User: The target is a bacterial ABM domain-containing protein: MIVRIVCMSFDEAHIDTFLRLFDSYKEQIRSFDGCLHLELLQQESTPSVFFTYSHWRDEAALENYRQSELFRKVWGETKKYFNRQPQAWSLKRHHCLP
The starting nanobody, numbered sequentially, is: QVQLVESGGGLVQPGGSLRLSCAASGSISRIEDMGWYRQAPGEQRESVASMASRGDPIYADSVKGRFTISRDNAKNTVALQMNSLKPEDTAVYYCHADVTLPDGWGTYWGQGTQVTVSS

The predicted pose of the binder on its target:
């Protein structure tokens, strides 16, 4: 299982546009083969900064998503609103406590 | 750093053709997606065509059948053949790339090239 975190930063004028965009695609992303979990998180101190937090079955499942028409549409629309370079990490879970 | 260098913009009559070209340079491990966006005055930037490392190209509905995107992965270049140009195609065209770097990844934009379709 891969934990995937993506950090995205927007101008404040684009926050609502991004939220509507994510809302329109969120269920398609969550239902994609190999997607086990999906959250959209917003930074409390800097509300124009967002994170997606997701779980993928393996690297192949994540890569299939990232090469999919779904991803290319969602990311293609999202990336035109960034005000700085996005960041992303693929992480190995060492511990998960109740 | 990654740089995108664009060429091929200009003035053309309706029905004419142009070919845009873009080369990515720098420390690039892999180009994950490469393509073209455009922005007309007073409009939002829109995707025109893109090509991932695998799968078919994606085109905007307004350009299907008239525009053709191609990539040369050995040279990290993308081209856009624009045929049957219309006045509504007038815009600044931006090259765009999503790339894997040795120590991460990034998303990059070219400076833009003007395409003007006018009598």
């Amino acid at each position: 299982m891969i934990v995937r975190i993506v950090c995205m930063s927007f101008d404040e004028a684009h926050i609502d546009t991004f939220l509507r965009l994510f809302d329109s695609y969120k269920e398609q992303i969550r239902s994609f083969d190999g997607c086990l979990h999906l959250e959209l998180l917003q930074q409390e101190s800097t509300p124009s900064v967002f994170f997606t937090y997701s779980h993928w079955r393996d690297e192949a499942a994540l890569e299939n998503y990232r090469q999919s028409e779904l991803f290319r549409k969602v990311w293609g629309e999202t990336k035109k609103y960034f005000n700085r370079q996005p960041q992303a990490w693929s992480l190995k879970r060492h511990h998960c406590l109740p | 750093q990654v740089q995108l260098v664009e060429s091929g913009g200009g003035l053309v009559q309706p029905g004419g053709s142009l070919r845009l070209s873009c080369a990515a340079s720098g420390s690039i491990s892999r180009i994950e997606d490469m393509g073209w966006y455009r922005q007309a005055p007073g409009e939002q930037r829109e995707s025109v065509a893109s090509m991932a490392s695998r799968g078919d190209p994606i085109y905007a509905d307004s350009v299907k059948g008239r525009f053709t995107i191609s990539r040369d992965n050995a040279k990290n270049t993308v081209a856009l053949q624009m045929n049957s140009l219309k006045p509504e195609d007038t815009a600044v065209y931006y090259c765009h790339a999503d790339v894997t770097l040795p120590d991460g990844w990034g998303t990059y934009w070219g400076q833009g090239t003007q395409v003007t379709v006018s009598s």

Reply: Every structure and outcome here is a computed prediction, with no experimental confirmation.

User: Is my colleague right that G106M/Y108S is predicted to bind more poorly than the start?

Reply: Yes, predicted binding is weaker. In CDR3, M106 rests against target Q85, which glycine only grazed, while S108 loses tyrosine's faint contact there. Binder T107 also leaves target P86, possibly outweighing the gain. The start remains the template, the best design so far, on which each variant is built.

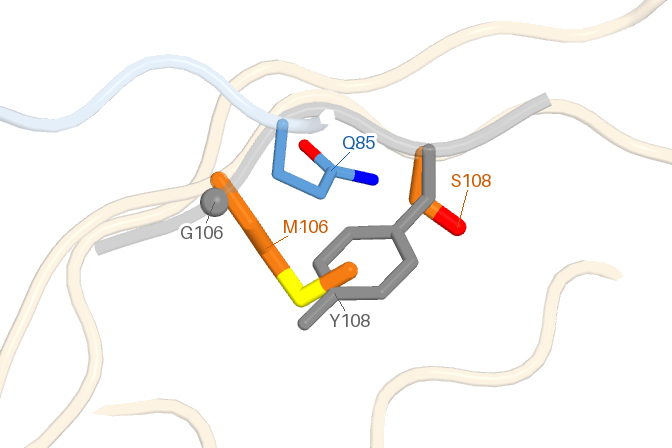
G106M/Y108S near target Q85, with old side chains gray, new ones orange and target residues blue. Only one of the repeated predictions is pictured each time, with dashes for its possible hydrogen bonds; the text follows the consensus of the predictions, so the two can differ.

User: Does D33Y/D98N leave the target bound more firmly?

Reply: No, far less firmly, the model predicts. Both aspartates, in CDR1 and CDR3, form salt bridges with target K79. The variant has no reliable placement, plausibly because neutral replacements leave that lysine's charge unbalanced.

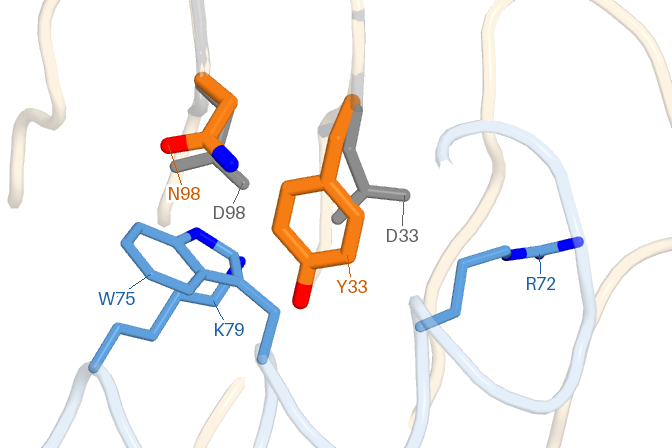
D33Y/D98N laid onto the template's pose, near target R72, W75 and K79.

User: After W105F/T107V, does binding go down?

Reply: No, predicted binding goes up, making this the template. In CDR3, F105 keeps tryptophan's packing against target W75 and P86 but loses A88. V107 keeps the backbone hydrogen bond to target Q85 and contact with P86, trading F82 for W75 and K79. Replacing threonine's hydroxyl with a methyl may suit these nonpolar surfaces, though neither change is tested alone.

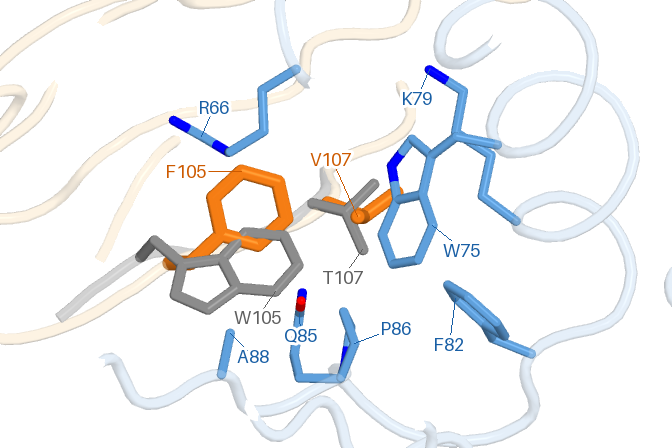
W105F/T107V among target W75, K79, F82, Q85, P86 and A88.

User: How does I58R/D98G compare with the new template in affinity?

Reply: It is predicted to fall far short, with no dependable pose. In the template, I58 lies against target R72, while D98 pairs with target K79 and hydrogen-bonds to W75. Arginine could repel target R72, and glycine cannot replace the aspartate's bonds.

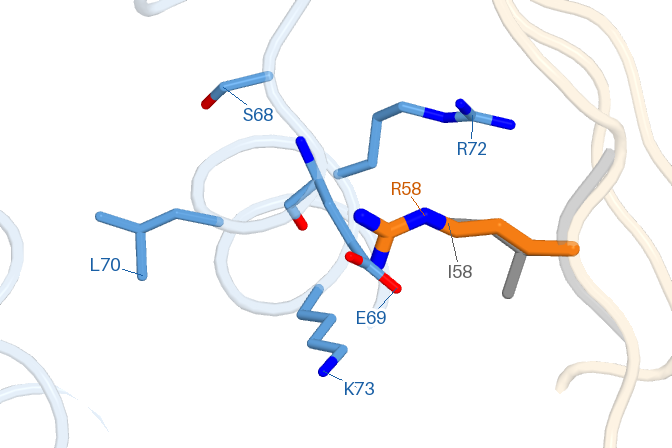
I58R laid onto the template's pose, near target E69, R72 and K73.

User: With E32K/I58D, would the complex be more or less stable?

Reply: Much less stable, as modelled. Binder E32 hydrogen-bonds to target Q67, albeit near the acidic E63; K32 instead meets the positive target R66. D58 swaps packing against target R72 for a position beside the negative E69. Both changes probably bring repulsion, and binder D33 loses its bridge to target K79.

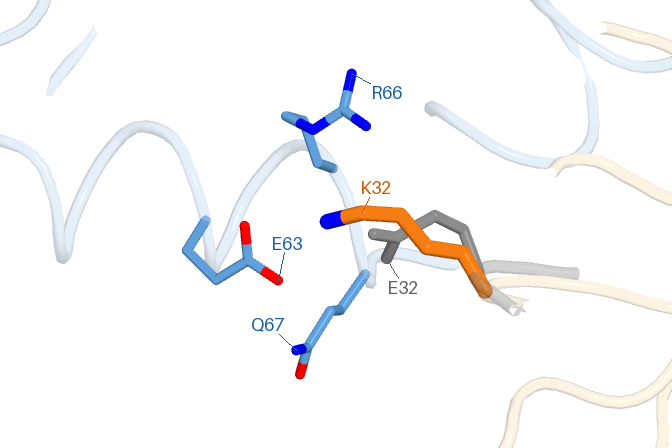
E32K near target E63, R66 and Q67.

User: Is it true that R54F/D98S binds more poorly than the template?

Reply: Yes, far more poorly in the prediction, and its placement is uncertain. It removes the arginine resting on target Q67 and the aspartate pairing with target K79. Losing that charge is again a plausible cause, though R54F may contribute.

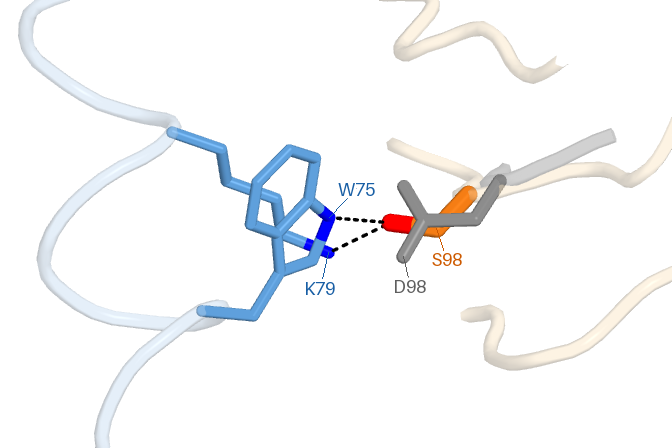
D98S beside target W75 and K79.

User: Does G106H/V107K hold the target more firmly?

Reply: No, the expected hold is much weaker, and no clear pose emerges. Binder G106 only brushes target Q85, but V107 nestles against target W75, K79 and P86. Lysine there would presumably push a long, positive side chain toward another lysine.

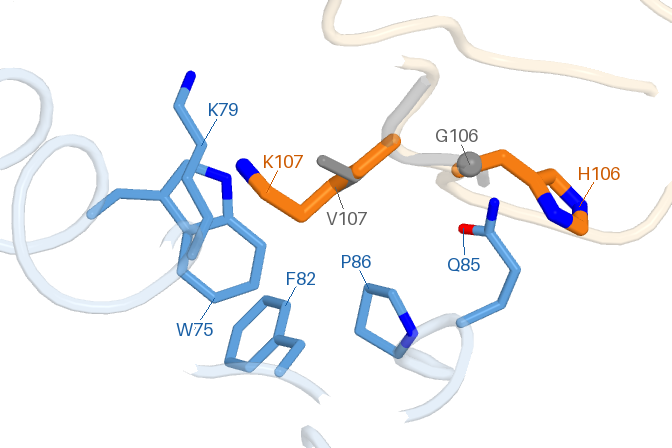
G106H/V107K laid onto the template's pose, near target W75, K79, Q85 and P86.

User: Does binding drop after I58V/F105I?

Reply: Yes, computed binding drops. V58 only skims target R72, and I105 only skims target W75 and P86, where the larger originals packed. The smaller side chains seem to lack the necessary reach.

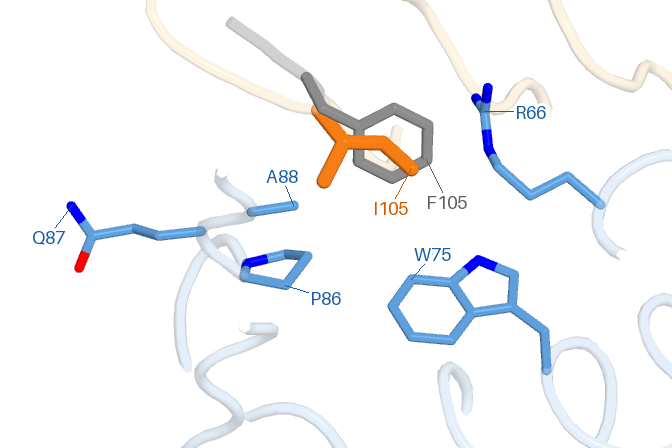
F105I near target W75, P86 and A88.

User: How does the affinity of S50Y/I58T compare?

Reply: Its predicted affinity falls well below the template's. Y50 packs against target R72, which serine hardly reached, and T58 keeps isoleucine's contact there. However, binder D56 loses its backbone hydrogen bond to that arginine, and binder D98 its packing against target K79. The bulky ring may shift the fit.

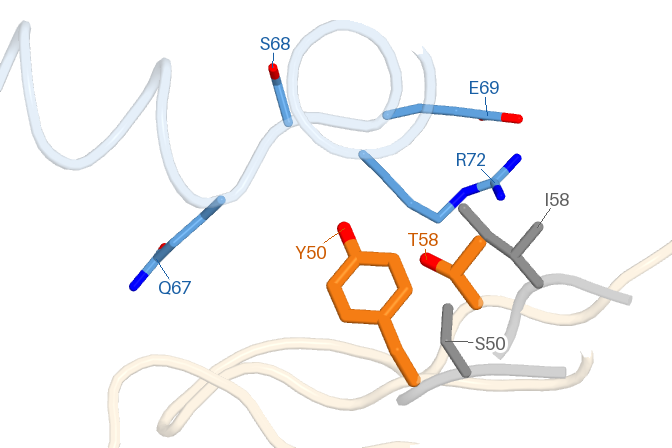
S50Y/I58T near target Q67, E69 and R72.

User: Would V107F make the complex more or less stable?

Reply: Far less stable, by prediction. The ring keeps valine's contact with target P86 but lies against F82 and Q85 instead of W75 and K79. Binder D98 and W109 also stop packing against target K79, suggesting that phenylalanine is too large for valine's niche.

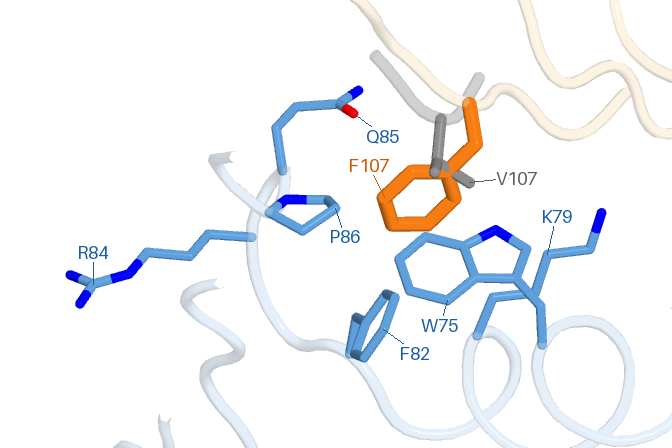
V107F among target W75, K79, F82, Q85 and P86.

User: My colleague expects V99A/T100E to bind more poorly. Does it?

Reply: No, predicted binding is comparable, and the template stays. Neither CDR3 position touches the target steadily, before or after, which probably explains the tolerance.

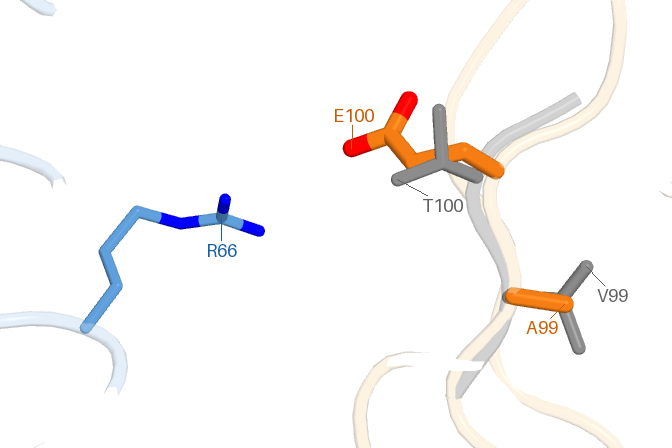
V99A/T100E with target R66.

User: Is the target bound more firmly with D56E/G106S?

Reply: No, less firmly in the model. E56 retains the backbone hydrogen bond to target R72, and S106, like glycine, just grazes target Q85. Binder E32 even gains a salt bridge to target R66, so the contacts don't explain the decline.

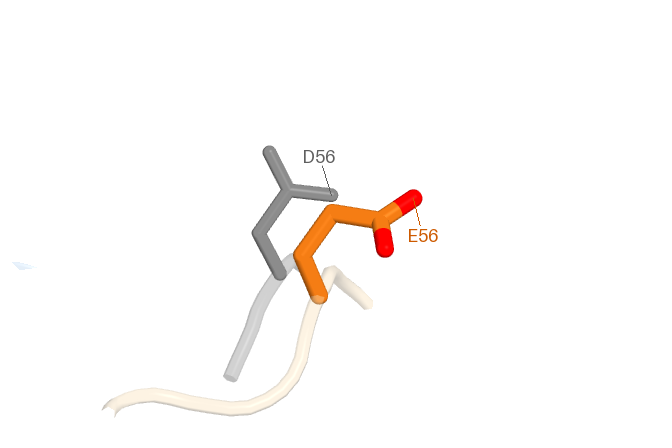
D56E, with no target residue close enough to be drawn.

User: Does V107Y lower binding?

Reply: Yes, predicted binding falls sharply. Like phenylalanine, tyrosine leaves target W75 and K79 for F82 and Q85, and binder W109 loses its packing against target K79. The backbone hydrogen bond survives, pointing to side-chain bulk as the problem.

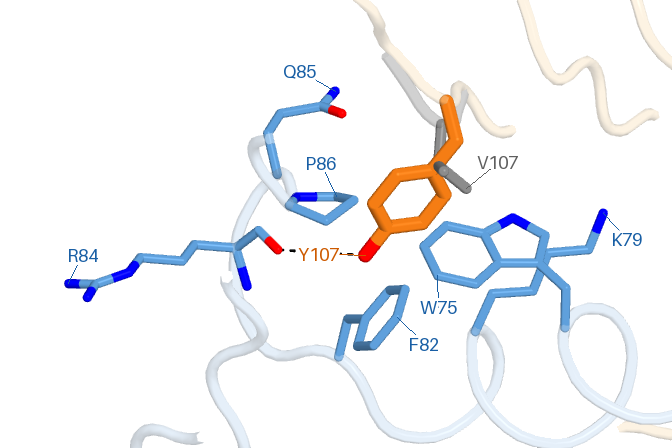
V107Y among target W75, K79, F82, Q85 and P86.

User: Where does D98E/Y108L stand against the template in affinity?

Reply: Far behind, as computed, with no trustworthy pose. Binder Y108 hardly meets target Q85, whereas D98 bonds to target W75 and K79. Glutamate preserves the charge, but its extra carbon may spoil that geometry.

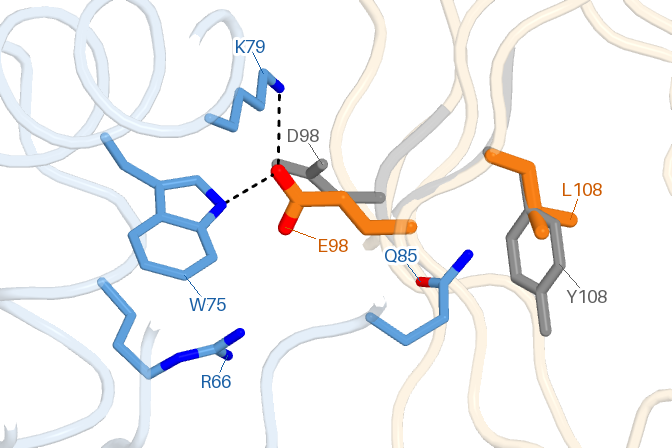
D98E/Y108L with target W75, K79 and Q85.

User: If P57L/D98E goes in, is the complex more or less stable?

Reply: Much less stable in the prediction, again without a settled placement. Binder P57 only brushes target R72, though it may shape CDR2. Both D98E variants suggest that length matters for pairing with target K79, but neither isolates that change.

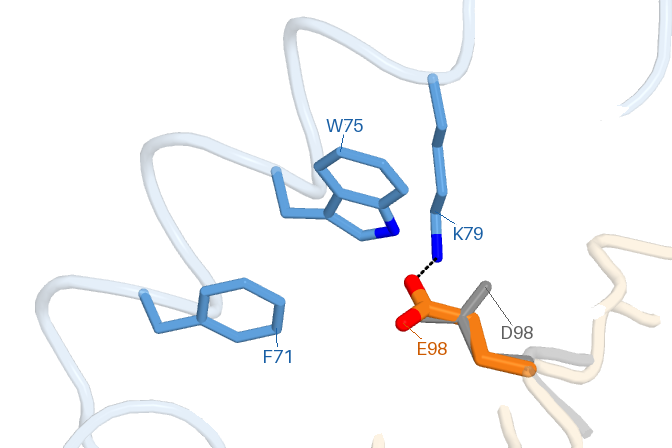
D98E near target F71, W75 and K79.

User: Is my colleague right to think G55Y binds more poorly?

Reply: Yes, modelled binding is weaker. Tyrosine packs against target Q67 and R72, where glycine scarcely touched the arginine. Added contact doesn't explain a loss; perhaps this CDR2 loop needs glycine's backbone freedom.

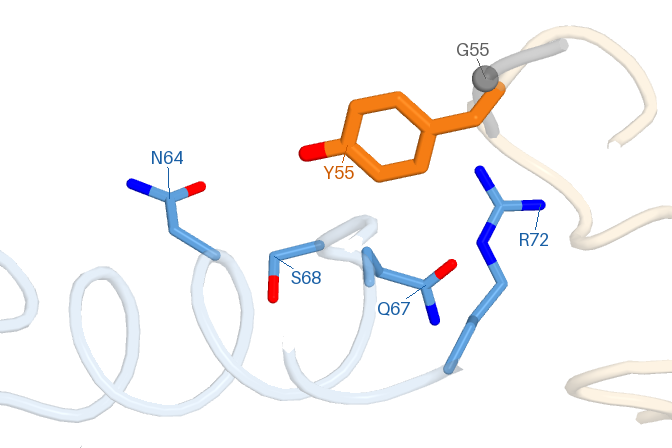
G55Y near target N64, Q67 and R72.

User: Does R54L/G106I grip the target more firmly?

Reply: No, the predicted grip is far weaker, and the pose is unresolved. In the template, R54 rests on target Q67 and G106 grazes target Q85. Hydrophobic replacements may suit these polar neighbours poorly, or isoleucine may strain CDR3.

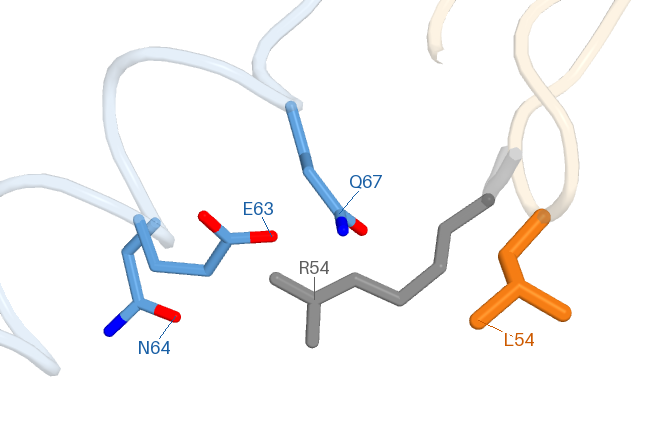
R54L near target E63, N64 and Q67.

User: After A52G/R54A, does binding go down?

Reply: No, it is predicted to rise, and this becomes the template. G52 gives up most of alanine's contact with target R72, and A54 loses arginine's with target Q67. However, target R72 gains a salt bridge from binder D33 and a hydrogen bond from binder S50, while binder I58 reaches target E69. Removing the methyl at 52 may let the target arginine settle among polar partners.

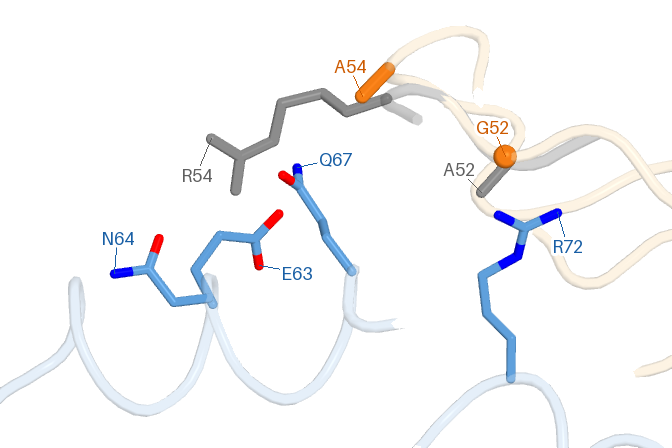
A52G/R54A near target N64, Q67 and R72.

User: How does A54R compare with that template in affinity?

Reply: It outperforms the template in the prediction and is kept. Where alanine made no lasting contact, the restored arginine hydrogen-bonds to target N64 and rests on Q67. Binder E32 also regains its bridge to target R66. The previous gain therefore traces to A52G, with R54A a cost.

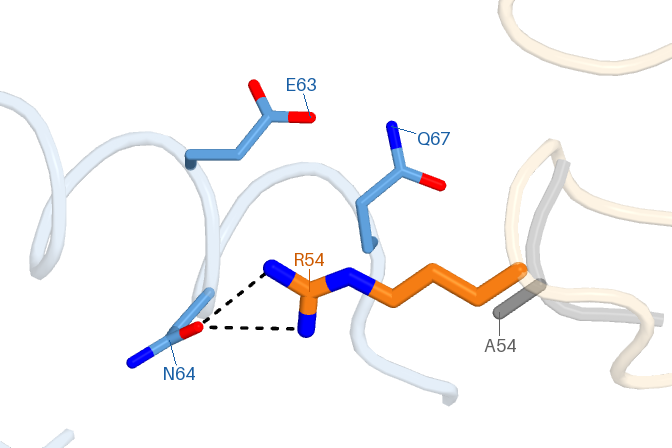
A54R near target E63, N64 and Q67.

User: Which design is best overall?

Reply: The A52G/W105F/T107V variant, predicted to bind far better than the start, with a confidently modelled interface: QVQLVESGGGLVQPGGSLRLSCAASGSISRIEDMGWYRQAPGEQRESVASMGSRGDPIYADSVKGRFTISRDNAKNTVALQMNSLKPEDTAVYYCHADVTLPDGFGVYWGQGTQVTVSS

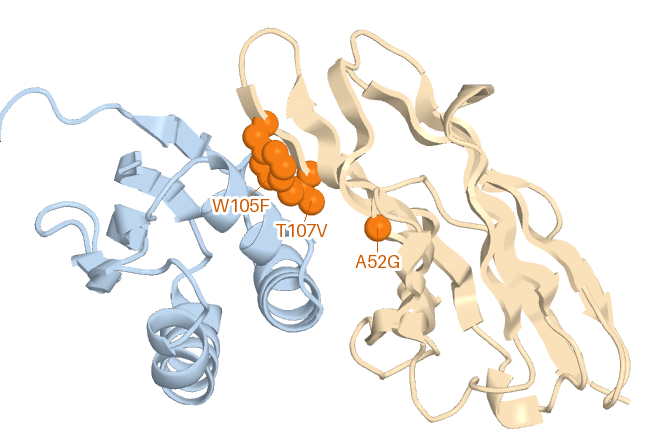
The final complex, target pale blue and binder pale orange, with A52G/W105F/T107V as orange spheres.

User: What does this target want from a binder?

Reply: The predictions favor surrounding target K79 with binder D98 for charge, H96 for a hydrogen bond, and Y37, V107 and W109 for packing. Against target W75 and P86, they favor an aromatic residue at binder position 105 and a compact valine at 107.

Around target R72, they favor binder D33 and S50 as polar partners, I58 for packing and glycine at 52, apparently for room. Binder R54 engages target N64 and Q67, while binder R30 and E32 pair with target E63 and R66.

They disfavor rings or lysine at binder position 107 and tyrosine at 55. Every variant replacing binder D98, I58 or G106 also fares worse, though always alongside a second change. More contact is not reliably better: in these models, trimming one side chain can help its neighbours bond.